Client: The target is small ribosomal subunit protein bS6: MKYYEIVLMIHPDKSDKVKVFISNYNRFIVEKKGKVHRTEDWGRRQLAYPIKKLQKAHYILMNIELSSNYIHEVRKKIQFDNFIIRHLIMCTTKNNITPSIMMNAVKEQQQEKRLSPVTNRSLVS

The starting minibinder is: QDDEDREFLENFLKFFADVLEDPLEKIGKNSDNYEYFYEAQEEILEIIYKFAKKYKLSASELVFIGEKLEKFAKEIQKLLNQ

The two are predicted to dock like this:
Amino acid sequence: MKYYEIVLMIHPDKSDKVKVFISNYNRFIVEKKGKVHRTEDWGRRQLAYPIKKLQKAHYILMNIELSSNYIHEVRKKIQFDNFIIRHLIMCTTKNNITPSIMMNAVKEQQQEKRLSPVTNRSLVS
Amino acid sequence: QDDEDREFLENFLKFFADVLEDPLEKIGKNSDNYEYFYEAQEEILEIIYKFAKKYKLSASELVFIGEKLEKFAKEIQKLLNQ
């Protein structure tokens, strides 16, 4: 059993399906006798530069515990998923369950938006 | 072990491949040095990957660092355009 940390960049038009997406990957990991220790939804994030002409992507973080015999099957499932623009899988030495540095940044941005009404289709936008 | 690590390295390189693409495209349109910068990008990314492995950086930490580098590059471009 090894620990992996996975970042998924999902097409922003599929943000409404992210919960179903996460549930499907959780089931797949459990079926391979693995565990999902942390899942973070970073939301749609503005890209610093376009990727495949997209200005935003929906980011998901997953920390899993899985036999190294099965990590290739997870990679294949991700590679054949048309929702996923990009993915990064890193092997880790620790089971990280505290909020990631990226999740803390997202939470800070969300607090600023609640205090500032200039978002979305408001007249200030 | 080495074959598995090569798979992770290739995944890392593909994930970050576009980080320098926009700057390199602009340089390539105006310079004969485009191939040099492309080769330098891959070498830089491989150094970052070795650093990440040595210091056990996570995927989320690498994404955070990548966004800071992109932000820095954009700030430099703004300063050069003033």

Consultant: Every structure and effect on binding here is computed, not measured.

Client: Round 1 changes the binder's V to A at position 19, A to E at 59 and E to T at 67. V19 grazes target Y49, A59 sits against target E5, L88 and M90, and E67 salt-bridges target R45. What happens?

Consultant: Predicted affinity is much lower, with no reliable pose. Glutamate at 59 may crowd that spot and repel target E5.

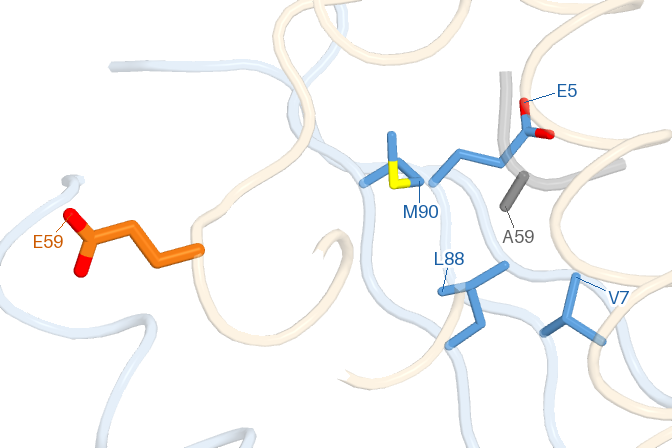
A to E at 59, overlaid on the earlier pose near target E5, L88 and M90, with the old side chain gray, the new orange and target residues blue. These views use one predicted model apiece and draw its polar contacts as dashes; the text follows the consensus of the predictions, so the two can differ.

Client: Round 2 is F to V at position 16, which packs against target L88, and K to R at 74, which hydrogen-bonds to target A48's backbone.

Consultant: No dependable complex emerges, and predicted affinity is far lower. Valine may cover L88 poorly, though either substitution could be responsible.

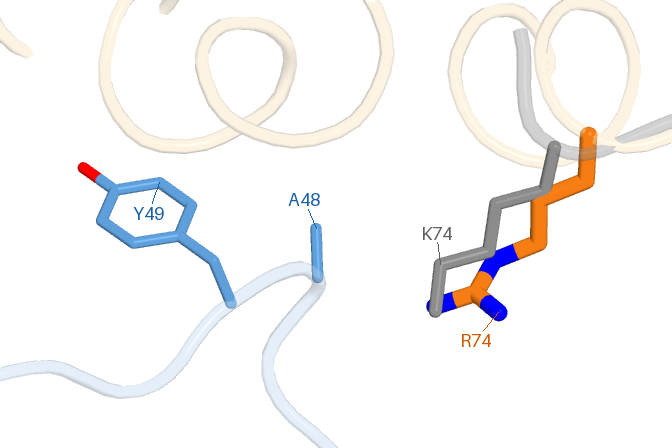
K to R at 74, near target A48 and Y49.

Client: Round 3 combines F to L at position 15, A to Y at 59 and S to V at 60. F15 contacts target M9, R86, H87 and L88, while A59 and S60 hydrogen-bond to target E5 through backbone contacts.

Consultant: Predicted affinity is much lower, and the pose uncertain. Larger side chains at 59 and 60 probably obstruct that close approach.

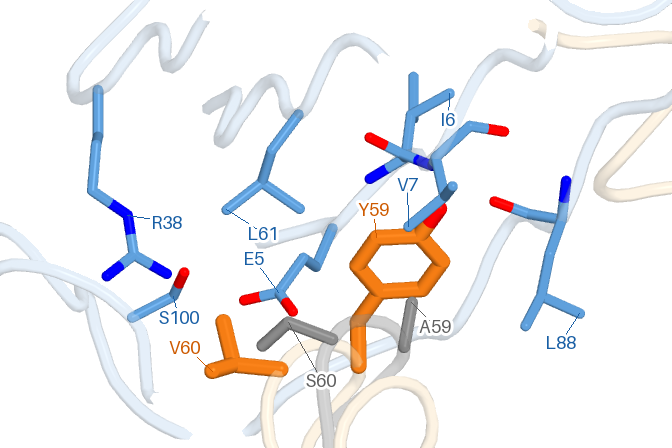
A to Y at 59 and S to V at 60, overlaid near target E5, V7 and L88.

Client: Round 4 has S to K at position 58, a loop residue hydrogen-bonded to target E5, and F to L at 64, which rests on target I101 and M102.

Consultant: Predicted affinity is lower. K58 only brushes E5, and L64 keeps M102 but loses I101. Either loss could matter.

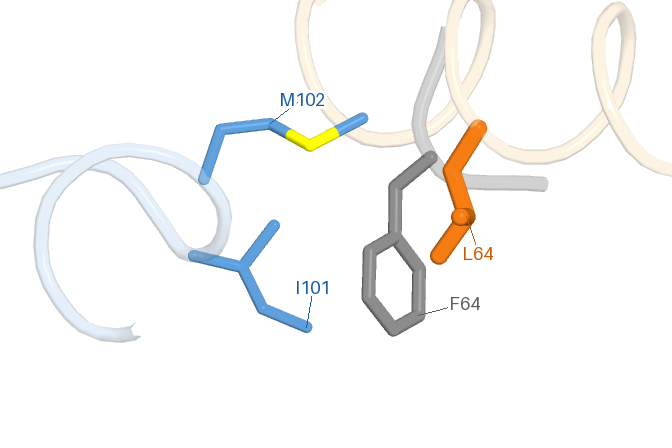
F to L at 64, beside target I101 and M102.

Client: Round 5 makes F to Y at position 8, against target Y4 and I89, and F to I at 16, against target L88.

Consultant: It gives far lower predicted affinity and no trustworthy pose. Like valine, isoleucine may replace the ring at 16 poorly, but neither appears alone.

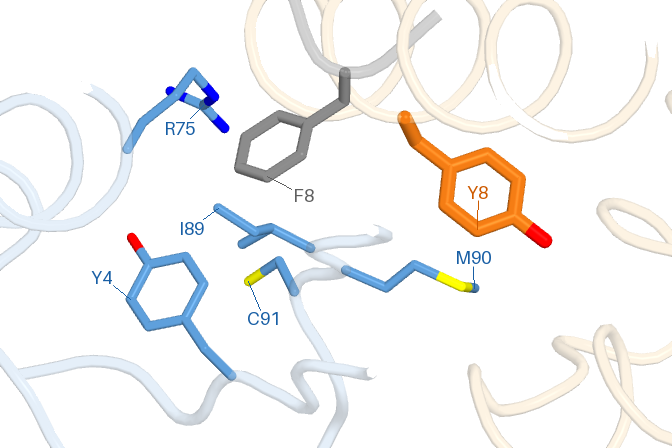
F to Y at 8, near target Y4, I89 and M90.

Client: Round 6 pairs D to F at position 18, the salt-bridge partner of target R86, with L to I at 62, which touches target M90.

Consultant: Again predicted affinity is much lower, without a settled pose. Phenylalanine cannot supply the charge pairing, a plausible cost.

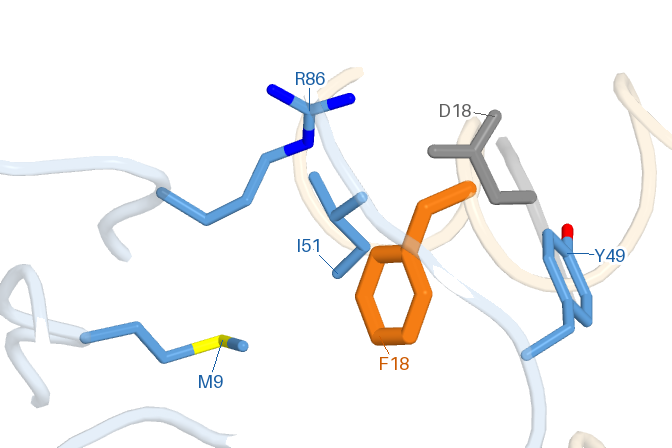
D to F at 18, near target Y49 and R86.

Client: Round 7 brings F to Y at position 15, along target M9 and R86 to L88, and S to N at 58, hydrogen-bonded to target E5.

Consultant: Predicted affinity is higher, and this becomes the working design. Y15 packs against target R86 and L88, while N58 lies against target E5 and hydrogen-bonds to target T92. Binder E4 and E70 gain salt bridges to target K2 and R86, although binder F8 leaves target Y4 and I89. The benefit may come from this wider adjustment.

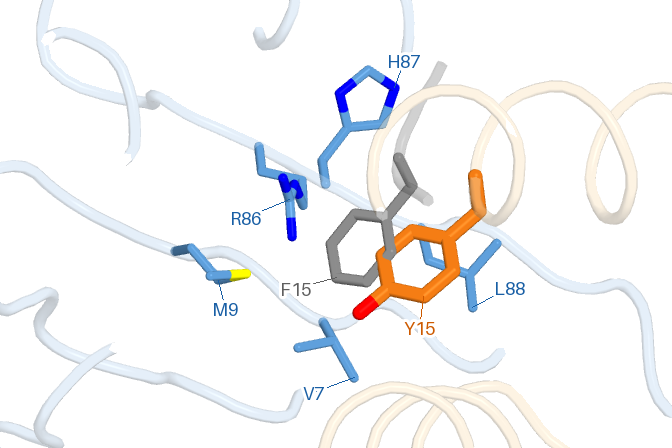
F to Y at 15, beside target M9, R86 and L88.

Client: Round 8 tries A to T at position 59, nestled among target E5, L88 and M90, and E to Y at 61, which skims target E5 and I101.

Consultant: Predicted affinity is far lower, with no credible pose. Even threonine may be too large at 59.

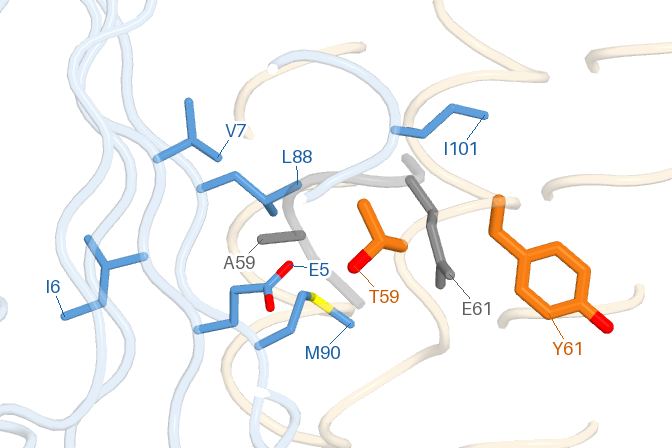
A to T at 59 and E to Y at 61, overlaid near target E5, L88 and I101.

Client: Round 9 is A to L at position 59 and L to A at 62, both on target L88 and M90, plus F to E at 64, on target I101 and M102.

Consultant: The complex is unresolved and predicted affinity much lower. Besides possible crowding at 59, the other substitutions remove hydrophobic cover.

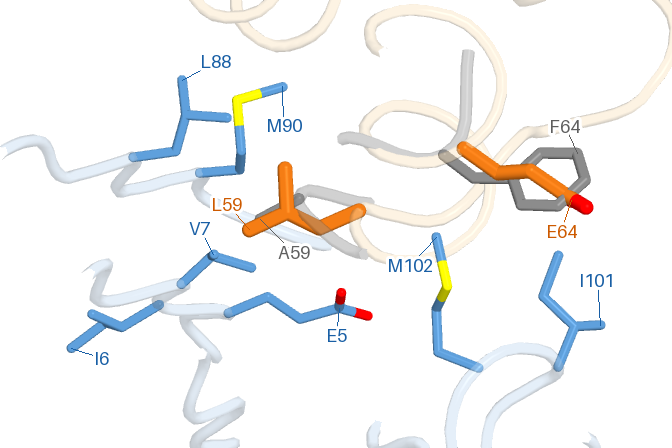
A to L at 59 and F to E at 64, near target L88, M90, I101 and M102.

Client: Round 10 changes V to I at position 19, N to D at 58 and V to F at 63. V19 grazes target R86, N58 contacts target E5 and T92, and V63 meets target V7 and Y59.

Consultant: Predicted affinity is much lower, leaving no reliable pose. Aspartate may repel E5, and phenylalanine may overfill valine's space.

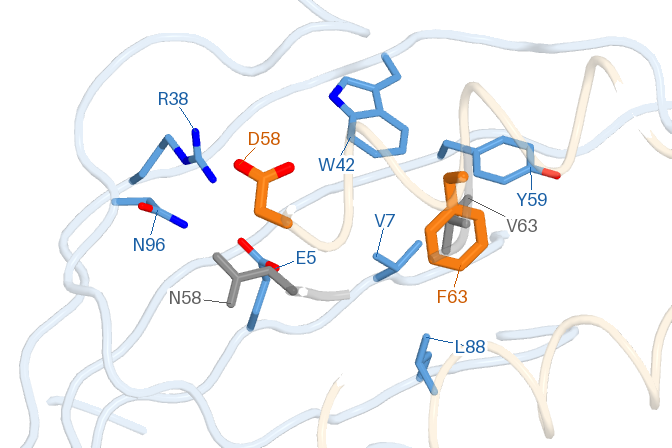
V to F at 63 and N to D at 58, near target E5, V7 and Y59.

Client: Round 11 has L to M at position 62, on target L88 and M90, and E to F at 70, which touches target Y49 and salt-bridges target R86.

Consultant: Far lower predicted affinity results. M62 keeps only M90, and F70 lies against target A48 instead. Losing the salt bridge and L88 packing probably both hurt.

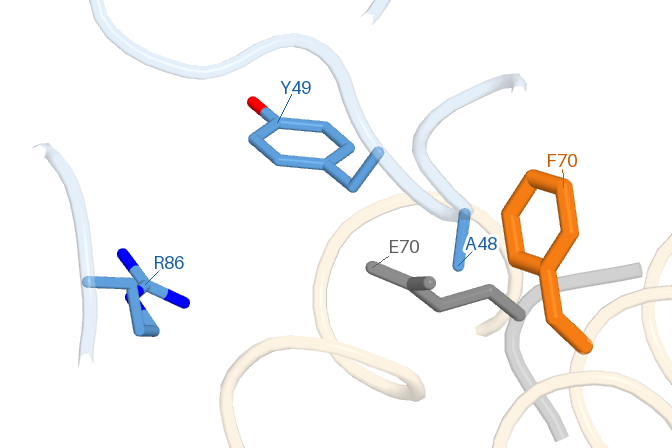
E to F at 70, near target A48, Y49 and R86.

Client: Round 12 makes S to L at position 31, with no lasting target contact, and S to A at 60, which hydrogen-bonds to target E5 and packs against target W42 and L61.

Consultant: Predicted affinity is higher, so both join the working design. L31 stays off the interface. A60 gives up the hydroxyl's hydrogen bond but retains the backbone one and the packing. A methyl may better suit those hydrophobic neighbours, though L31 could contribute indirectly.

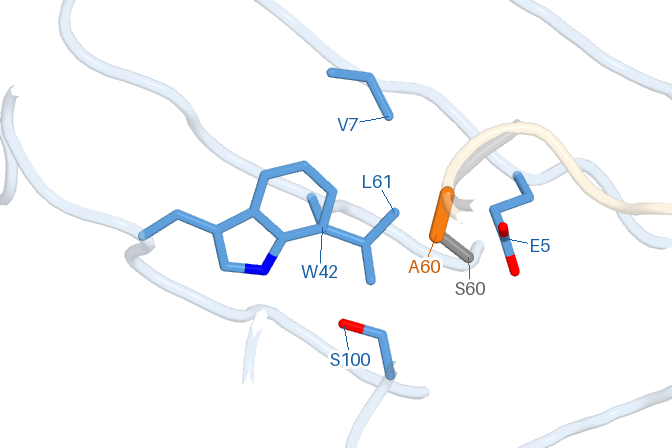
S to A at 60, beside target E5, W42 and L61.

Client: Round 13 combines V to D at position 19, P to I at 23 and A to T at 60. V19 brushes target R86, P23 meets target Y49, and A60 sits against target W42 and L61.

Consultant: Predicted affinity is much lower, and the pose indeterminate. Threonine, like valine earlier, may be too bulky at 60.

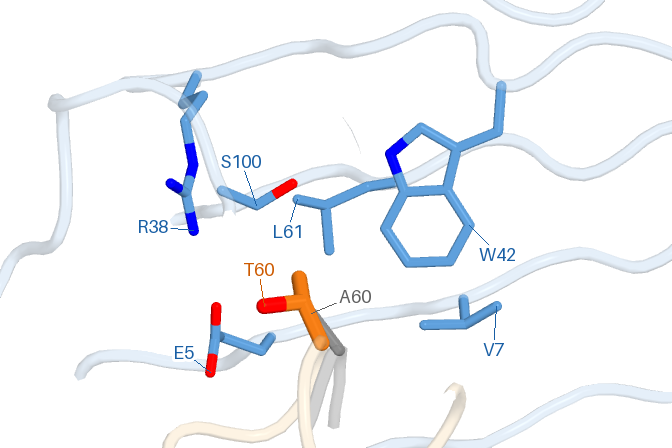
A to T at 60, near target E5, W42 and L61.

Client: Round 14 is N to D at position 11, hydrogen-bonded to target I89's backbone, with A to E at 59 and L to F at 62, both on target L88 and M90.

Consultant: No convincing pose appears, and predicted affinity is far lower. Crowding is plausible, and aspartate lacks asparagine's hydrogen-bond donor.

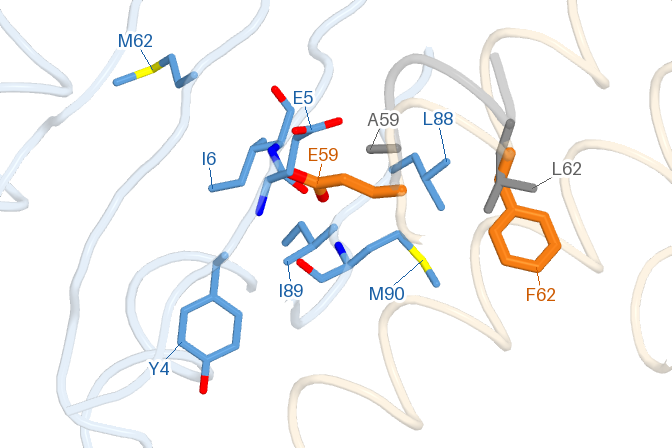
A to E at 59 and L to F at 62, overlaid near target E5, L88 and M90.

Client: Round 15 brings Y to A at position 15, L to M at 62 and E to S at 67. Y15 covers target R86 and L88, L62 touches target L88 and M90, and E67 pairs with target R45.

Consultant: Predicted affinity is much lower, with the placement unclear. Removing both a ring and a charge pair likely contributes.

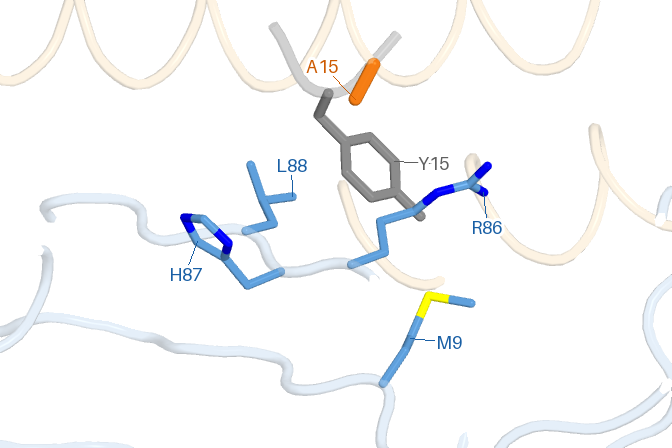
Y to A at 15, overlaid near target R86, H87 and L88.

Client: Round 16 has L to A at position 9, F to M at 64 and K to I at 68. Only F64 steadily contacts the target, at I101 and M102.

Consultant: This time predicted affinity is higher, and all three enter the working design. A9 and I68 remain off the interface. M64 holds both target residues, whereas leucine kept only M102. Its flexible chain may fit better, but the contacts do not clearly explain the gain.

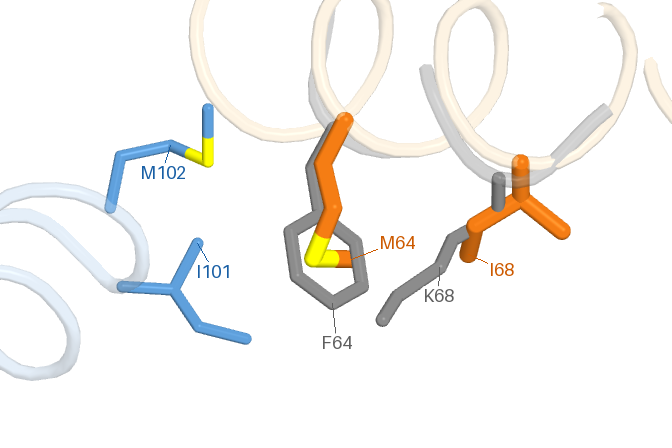
F to M at 64 and K to I at 68, with target I101 and M102.

Client: Round 17 pairs F to V at position 8, now against target M90, with K to S at 56, which skims target T93.

Consultant: Predicted affinity is far lower. V8 hardly reaches target I89, M90 and C91, S56 has no steady contact, and binder D18 loses its salt bridge to target R86. The smaller side chain at 8 may let the first helix shift.

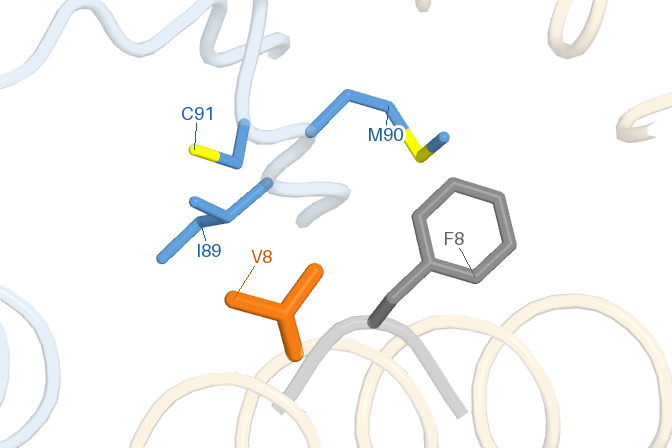
F to V at 8, with the old binder overlaid on the new pose, near target I89, M90 and C91.

Client: Round 18 is N to R at position 11, which contacts target I89's backbone and M90, and K to D at 26, which grazes target Y49.

Consultant: Predicted affinity is lower. R11 keeps M90 but loses the backbone hydrogen bond and approaches target R75, probably causing repulsion. D26 hydrogen-bonds to target Y49, but binder D22 and A73 lose contact with it.

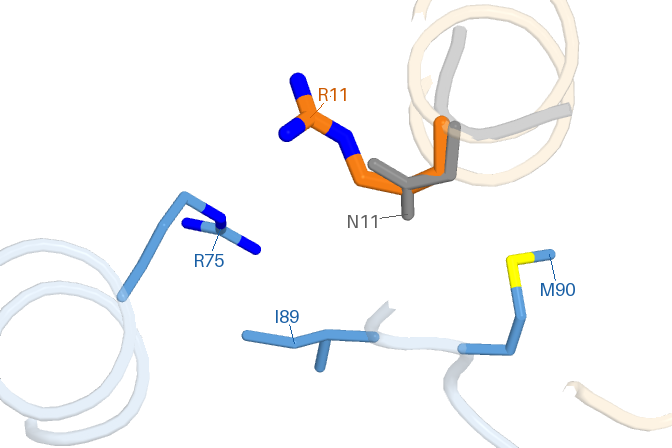
N to R at 11, near target R75, I89 and M90.

Client: Which design is best overall?

Consultant: The working design from round 16, with far higher predicted affinity than the start: QDDEDREFAENFLKYFADVLEDPLEKIGKNLDNYEYFYEAQEEILEIIYKFAKKYKLNAAELVMIGEILEKFAKEIQKLLNQ

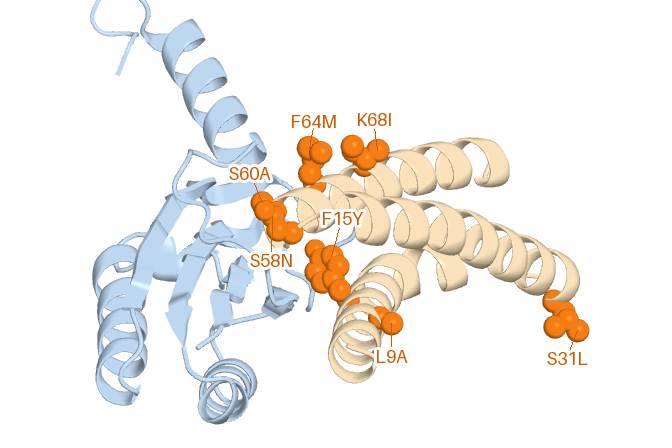
The final complex, with the target pale blue, the binder pale orange and side chains differing from the start as orange spheres.

Client: What does this target want from a binder?

Consultant: The predictions favor alanines at binder positions 59 and 60, allowing backbone hydrogen bonding to target E5, with neutral asparagine at 58. They favor hydrophobic cover: F8 and L62 on target M90, an aromatic ring at 15 on target R86 and L88, V63 on target V7 and Y59, and M64 on target I101 and M102. Binder N11 bonds to target I89's backbone, acids at 18 and 70 pair with target R86, and an acid at 67 pairs with target R45. Binder D22, P23, A73, K74 and Q77 surround target Y49.

They disfavor extra bulk at 59, 60 or 63, smaller side chains at 8, 15 or 16, lost salt bridges, added negative charge near target E5 and positive charge near target R75. Every round combines substitutions, so each single-position preference remains an inference.